Side-chain swaps in a minibinder against a Post-SET domain-containing protein

The target was a Post-SET domain-containing protein from an Actinomycetes bacterium, or possibly one domain of it.

Target sequence: MRERDRRVGENELLFREVNERVKEISDTFNFRMPQEDFICECGDESCTQRVRVSAEEYEQVRSRPTHFFVLPGHELPDVETVVRRLDRFFVVEKNEGEPAELAVAEDPRS

Starting binder sequence: MSEVERAAERMIRDLRKISGDPVFVNAFKFFVDIVKRAGGPDSDIAREHFEKFFEELLPKLRRRKR

All structures and changes in binding described here were computed, and none was measured.

Round 1. V23H, in the binder's second helix, was predicted to be damaging. Val23 had rested against the target's Asn11, Phe15 and Glu45. With histidine there, the complex could not be placed reliably, so no new contacts could be assigned. A larger, more polar ring may have been a poor fit for a spot that held a compact hydrocarbon side chain. The starting design remained the incumbent, the best design so far.

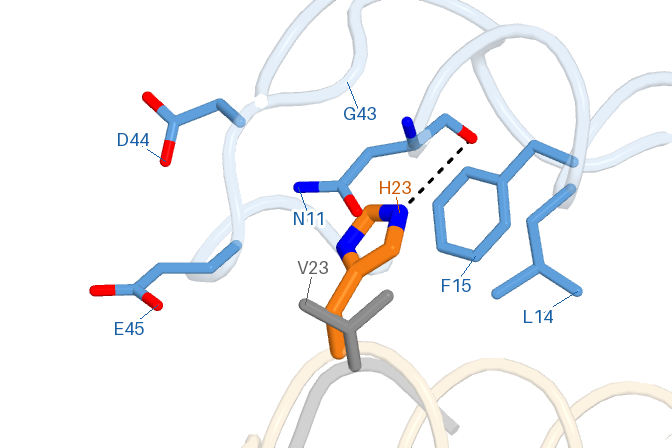
V23H near target Asn11, Phe15 and Glu45, with the old side chain in gray, the new one in orange and target residues in blue. These views use one predicted model apiece and draw its polar contacts as dashes; the text follows the consensus of the predictions, so the two can differ.

Round 2. With V23L at the same position, predicted affinity was lower than the incumbent's. Valine's packing against target Asn11, Phe15 and Glu45 again gave way to an uncertain binding arrangement. Leucine is hydrophobic like valine, so polarity could not account for both results. Leucine and histidine both reach farther from the backbone, which suggested that room was limited. Val23 stayed.

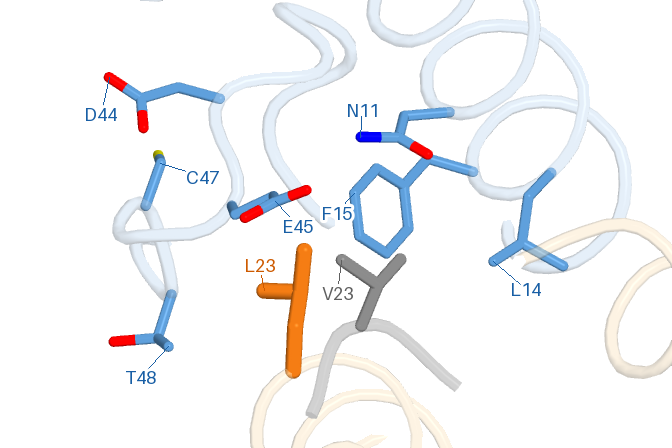
V23L shown with target Asn11, Leu14, Phe15 and Glu45.

Round 3. A38W, at the end of the second helix, outperformed the incumbent in silico. Ala38 had touched the target's Phe29 and Phe31. Tryptophan kept Phe29, left Phe31 and reached target Ile25 and Glu36. Its broad ring may have helped in this design by covering more of the nonpolar surface around that isoleucine and phenylalanine. The swap was carried forward.

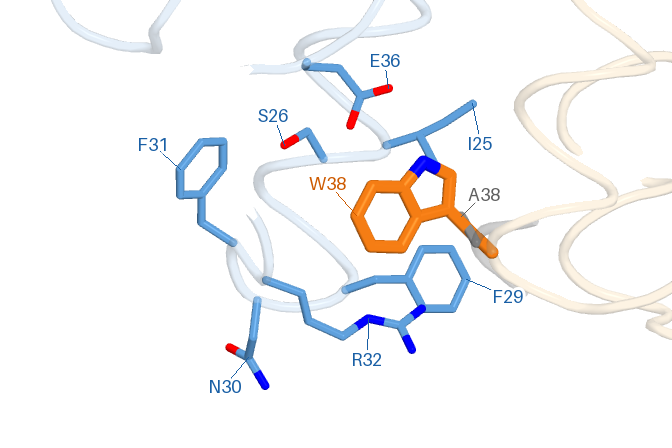
A38W among target Ile25, Phe29, Phe31 and Glu36.

Round 4. F30L in the second helix and E56V in the third were made together, and predicted affinity fell sharply. The binder's Phe30 had lain against target Val18, Val22, Phe38, Ile39 and Arg50. The smaller leucine no longer reached Val18, although binder Ala27 picked up that contact. Glu56 had formed a salt bridge with target Arg21 while sitting near the like-charged Glu17, and valine merely packed against both. An underfilled hydrophobic pocket and a missing ion pair were both plausible costs, but their shares could not be separated. Neither swap was kept.

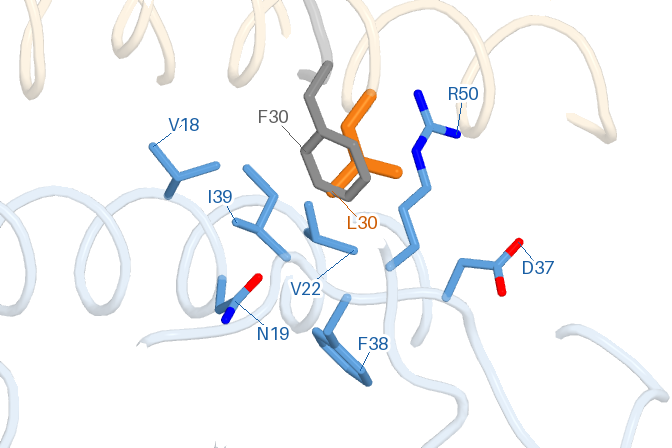
F30L with target Val18, Val22, Phe38, Ile39 and Arg50.

Round 5. W38N underperformed the incumbent in silico. Like tryptophan, asparagine touched target Ile25 and Phe29, and it also packed against target Asn30 and hydrogen-bonded to Asn30 and Glu36. Elsewhere, binder Val23 lost touch with target Asn11 and Leu14. The new hydrogen bonds brought no net benefit, perhaps because polar groups at the edge of an interface can bond to water just as well. Trp38 was retained.

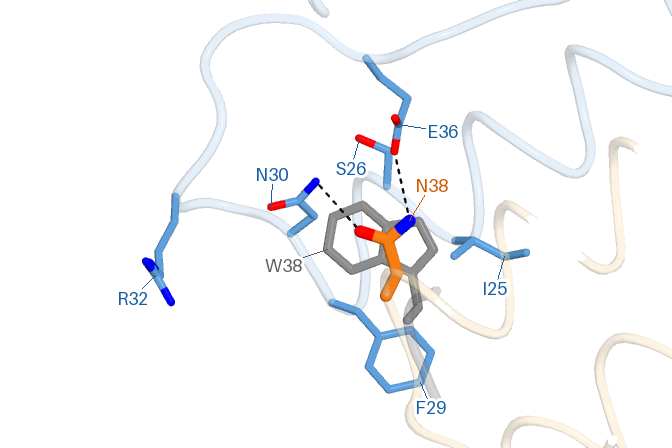
W38N beside target Ile25, Phe29, Asn30 and Glu36.

Round 6. Predicted affinity rose with I18M, in the binder's first helix. Neither isoleucine nor methionine made lasting contact with the target, and the only interface change was that binder Phe30 lost its contact with target Val22. The contacts did not explain the gain. The more flexible methionine may have altered packing within the binder itself. This variant became the incumbent.

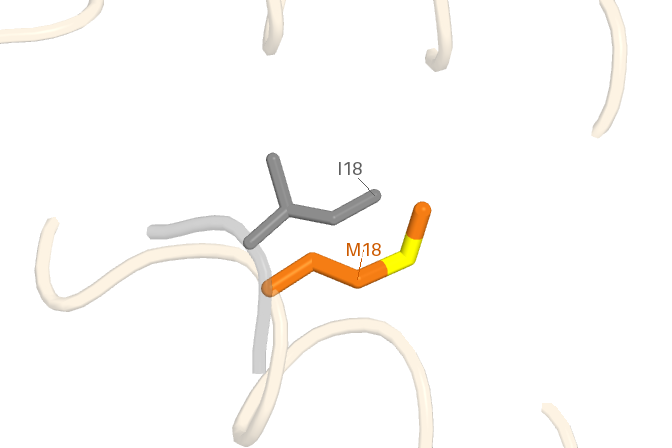
I18M, with no target residue close enough to be drawn.

Round 7. For R64V, near the end of the third helix, predicted affinity was lower. Arg64 had made a salt bridge with target Glu10 and a hydrogen bond to Asn11, and had packed against Arg7 despite their shared charge. Valine held no lasting contact, and the salt bridge between binder Asp21 and target Arg7 also disappeared. A long, positively charged side chain apparently earned its place here even with a like charge nearby. Arg64 stayed.

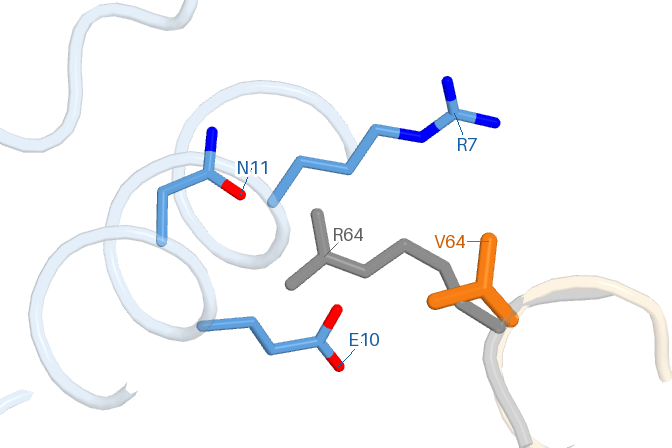
R64V opposite target Arg7, Glu10 and Asn11.

Round 8. The pairing of M11I in the first helix with F53L in the third was predicted to be advantageous. Binder position 11 lay away from the target before and after. Leu53 packed against target Val18 and Arg21, just as Phe53 had. Binder Pro41 gained contact with target Phe29 and binder Lys52 with target Arg21, while some contacts with target Asn11 and Glu45 were lost. The smaller leucine may have let the helix settle differently, but this round alone could not credit either swap. Both entered the incumbent.

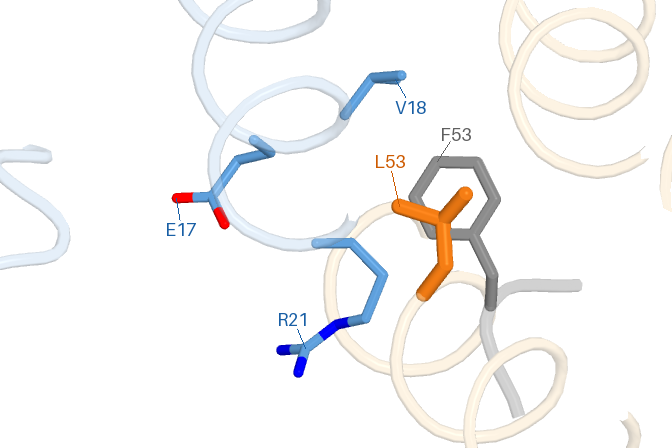
F53L near target Glu17, Val18 and Arg21.

Round 9. N26R, in the second helix, left predicted affinity about level. Asn26 had no persistent target contact in the incumbent, whereas arginine hydrogen-bonded to the backbone of target Glu45. It formed no salt bridge with that acidic side chain. A backbone bond on a target loop may have been too little to repay the ordering of so flexible a residue. The incumbent kept Asn26.

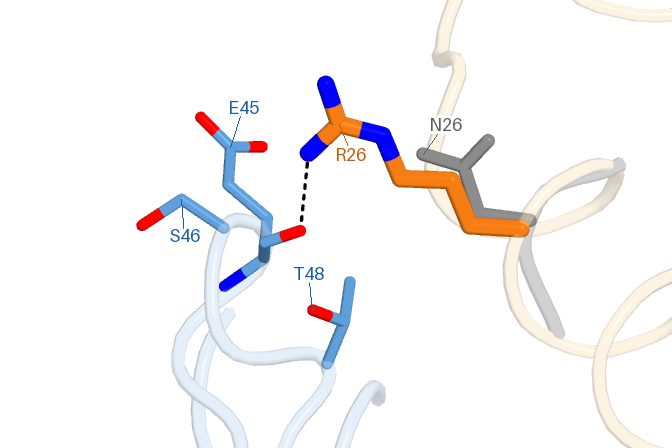
N26R next to target Glu45, Ser46 and Thr48.

Round 10. A27K and W38E, both in the second helix, were together predicted to be severely damaging. Ala27 had sat against target Leu14 and Phe15, and Trp38 against target Ile25, Ser26 and Glu36. The variant had no dependable modelled arrangement, so its contacts were unknown. Lysine could have forced bulk and charge into a tight hydrophobic spot, and glutamate could have been repelled by target Glu36. Either or both might have been responsible, and both were discarded.

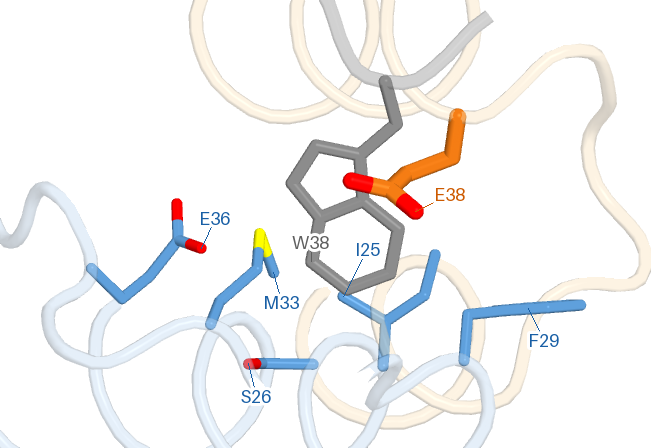
W38E, with the variant laid onto the earlier design's pose, near target Ile25, Ser26, Phe29 and Glu36.

Round 11. L53F restored the original phenylalanine while leaving Ile11 in place, and predicted affinity was far lower. Both side chains touched target Val18 and Arg21, so the partners at this position did not explain the drop. Farther off, binder Phe31, Trp38 and Pro41 lost contact with target Val22, Ser26 and Phe29 respectively, while binder Val23 and Asn26 gained contacts. The bulkier ring may have shifted how the binder sat. This reversal isolated position 53 and showed that leucine was strongly favored there, at least alongside Ile11. Leu53 was kept.

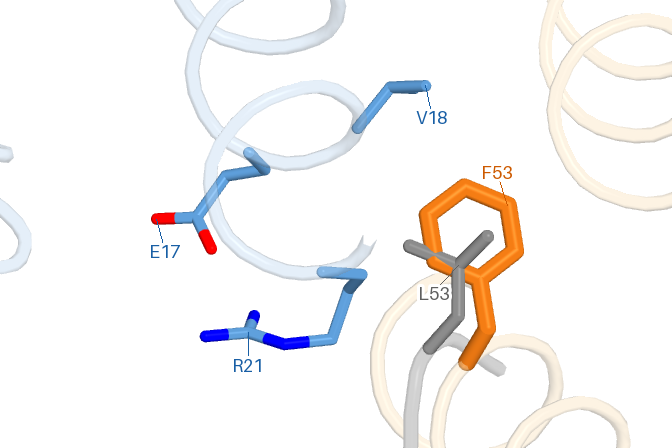
L53F facing target Glu17, Val18 and Arg21.

Round 12. A7L, in the first helix, was predicted to be tolerated, with no clear gain or loss. Neither residue engaged the target. Binder Asn26 picked up contacts with target Glu45 and Thr48, while binder Val23 and Ala27 left target Leu14 and binder Lys52 lost its salt bridge to target Glu24. These shifts either offset one another or mattered little. The swap was not adopted.

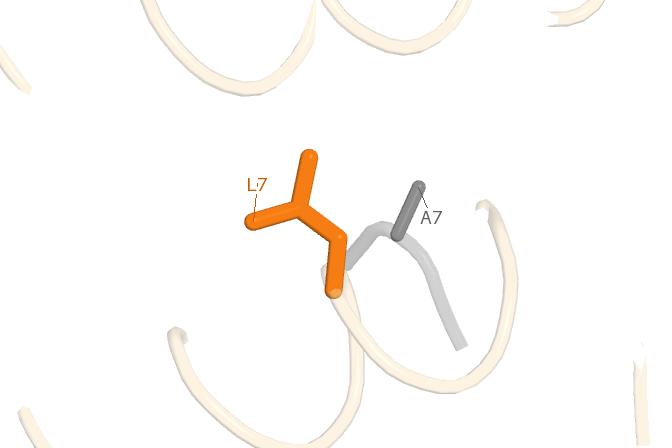
A7L, with no target residue near enough to show.

Round 13. With H49E, in the third helix, predicted affinity was essentially unchanged. Glutamate packed against target Ile25 as histidine had, presumably through the hydrocarbon part of its side chain. Binder Lys52 lost its salt bridge to target Glu24 and binder Leu53 its contact with target Arg21, while binder Asn26 again gained contacts. The position did not appear to need a ring, but the incumbent retained His49.

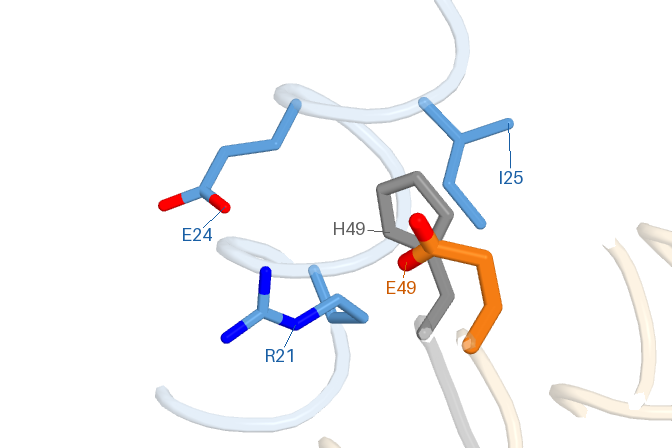
H49E alongside target Arg21, Glu24 and Ile25.

Round 14. R37K in the second helix, combined with F50L and P59R in the third, outperformed the incumbent in silico. Arg37 had paired with target Asp37 but had also lain near the like-charged Arg50 of the target. Lysine paired with target Glu36 instead and avoided that repulsion. Binder positions 50 and 59 had no lasting target contact before or after, so any effect was probably indirect: Leu50 could have changed internal packing, and removing a proline could have made the helix more regular. Binder Arg63 also gained packing against target Glu106. No swap could be singled out, and all three were carried forward.

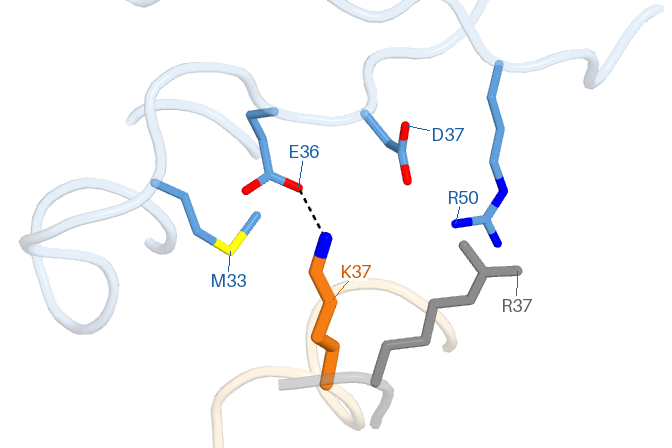
R37K with target Met33, Glu36, Asp37 and Arg50.

Round 15. Predicted affinity held steady with D14E, in the first helix. Neither aspartate nor glutamate was in regular contact with the target, and no other contacts changed. Lengthening a side chain away from the interface while keeping its charge gave little reason to expect a difference. Asp14 remained.

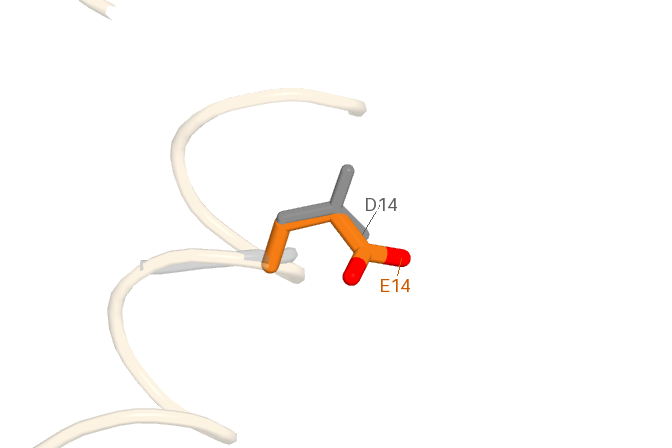
D14E, with no target residue within drawing range.

Round 16. F30Y, in the second helix, was predicted to be damaging. Tyrosine kept phenylalanine's packing against target Val18, Phe38, Ile39 and Arg50, and added hydrogen bonds to the backbone of Phe38 and Ile39. Meanwhile, binder Lys37 lost its salt bridge to target Glu36 and came close to target Arg50. Burying a hydroxyl, or making room for it, may have cost more than the bonds returned. Together with round 4, this suggested a pocket suited to phenylalanine's size and nonpolar character, and Phe30 stayed.

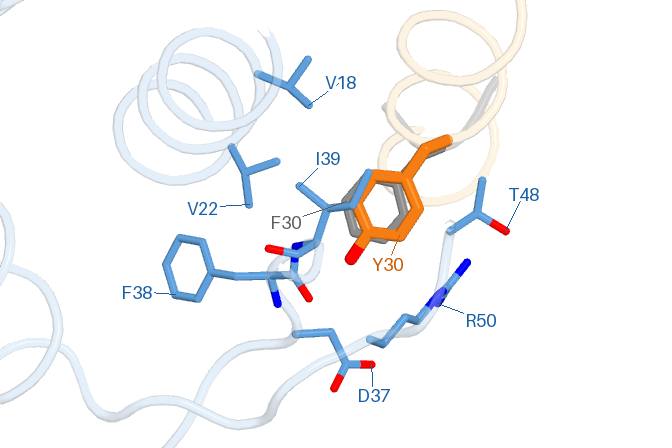
F30Y among target Val18, Phe38, Ile39 and Arg50.

Round 17. W38S was predicted to be tolerated, performing about as well as the incumbent. Trp38 had by then been lying against target Phe29, Asn30, Met33 and Glu36, whereas serine only grazed target Ile25. Binder Lys37 again traded its salt bridge for proximity to target Arg50. The contacts did not explain why these losses cost so little. Given rounds 3 and 5, tryptophan's advantage may have depended on the surrounding sequence, and it could not be put down to size alone. The incumbent kept Trp38.

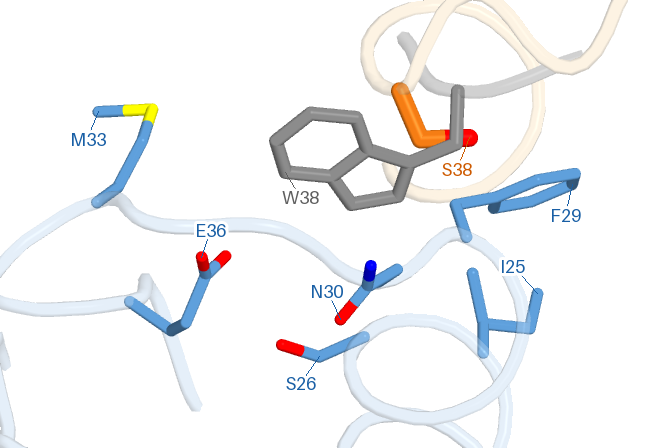
W38S near target Ile25, Phe29, Asn30, Met33 and Glu36.

Round 18. When N26R in the second helix was combined with R64V in the third, predicted affinity fell. Arg26 preserved the hydrogen bond that Asn26 now made to the backbone of target Glu45, and added packing against target Thr48. Val64 only brushed target Glu10, giving up arginine's salt bridge and backbone hydrogen bond to that residue and its hydrogen bond to target Asn11. Since N26R alone had been neutral and R64V alone damaging in earlier designs, the loss of Arg64 was the likelier cause. Neither swap was kept.

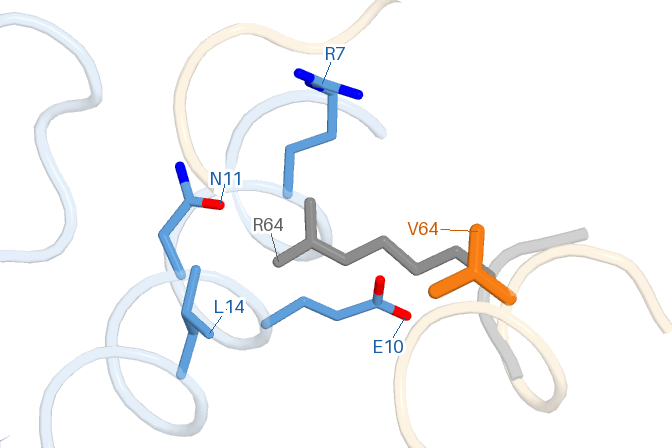
R64V shown with target Arg7, Glu10, Asn11 and Leu14.

The best design overall was the incumbent from round 14, which carried M11I, I18M, R37K, A38W, F50L, F53L and P59R. Its predicted affinity was far higher than the starting design's, and its interface was modelled with confidence.

Final binder sequence: MSEVERAAERIIRDLRKMSGDPVFVNAFKFFVDIVKKWGGPDSDIAREHLEKLFEELLRKLRRRKR

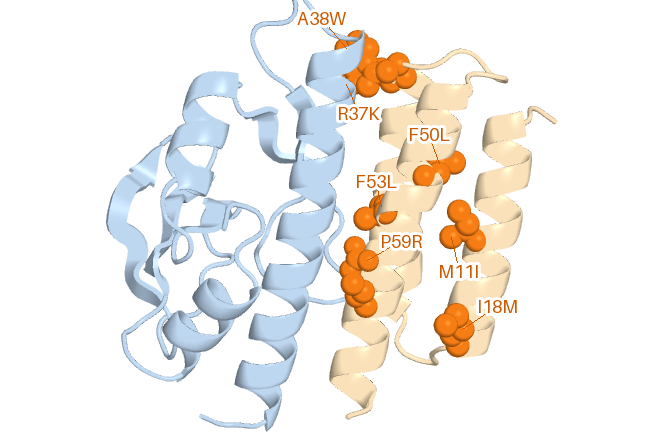
The whole final complex, with the target in pale blue, the binder in pale orange and side chains that differ from the start as orange spheres.

Against this target, the predictions favored a binder whose second and third helices laid closely fitted hydrophobic side chains over target Leu14, Phe15, Val18, Val22 and Ile25. The preferred binder residues were a compact valine at 23, phenylalanine at 30 reaching toward target Phe38 and Ile39, and leucine at 53. Alanine at 27 was the safer choice, although it was changed only in combination. Binder Phe24, Phe31, Ile34, Val35, Ile45 and Leu57 completed the modelled hydrophobic face but were never varied.

Around that face, the predictions favored complementary charges, most clearly binder Arg64 at target Glu10 and Asn11. Binder Glu56 paired with target Arg21 and binder Lys37 with target Glu36, though neither was tested alone. Binder positions 26 and 49 accepted the alternatives tried. Tryptophan was favored at 38 early on, but serine later matched it, and methionine was preferred at 18 despite lying away from the target. The predictions argued against longer side chains at binder position 23, phenylalanine at 53, valine at 64 and, less certainly, added charge at 27 or 38. They also argued against choosing a residue for its hydrogen bonds alone, since Tyr30 and Asn38 each added some and lowered predicted affinity.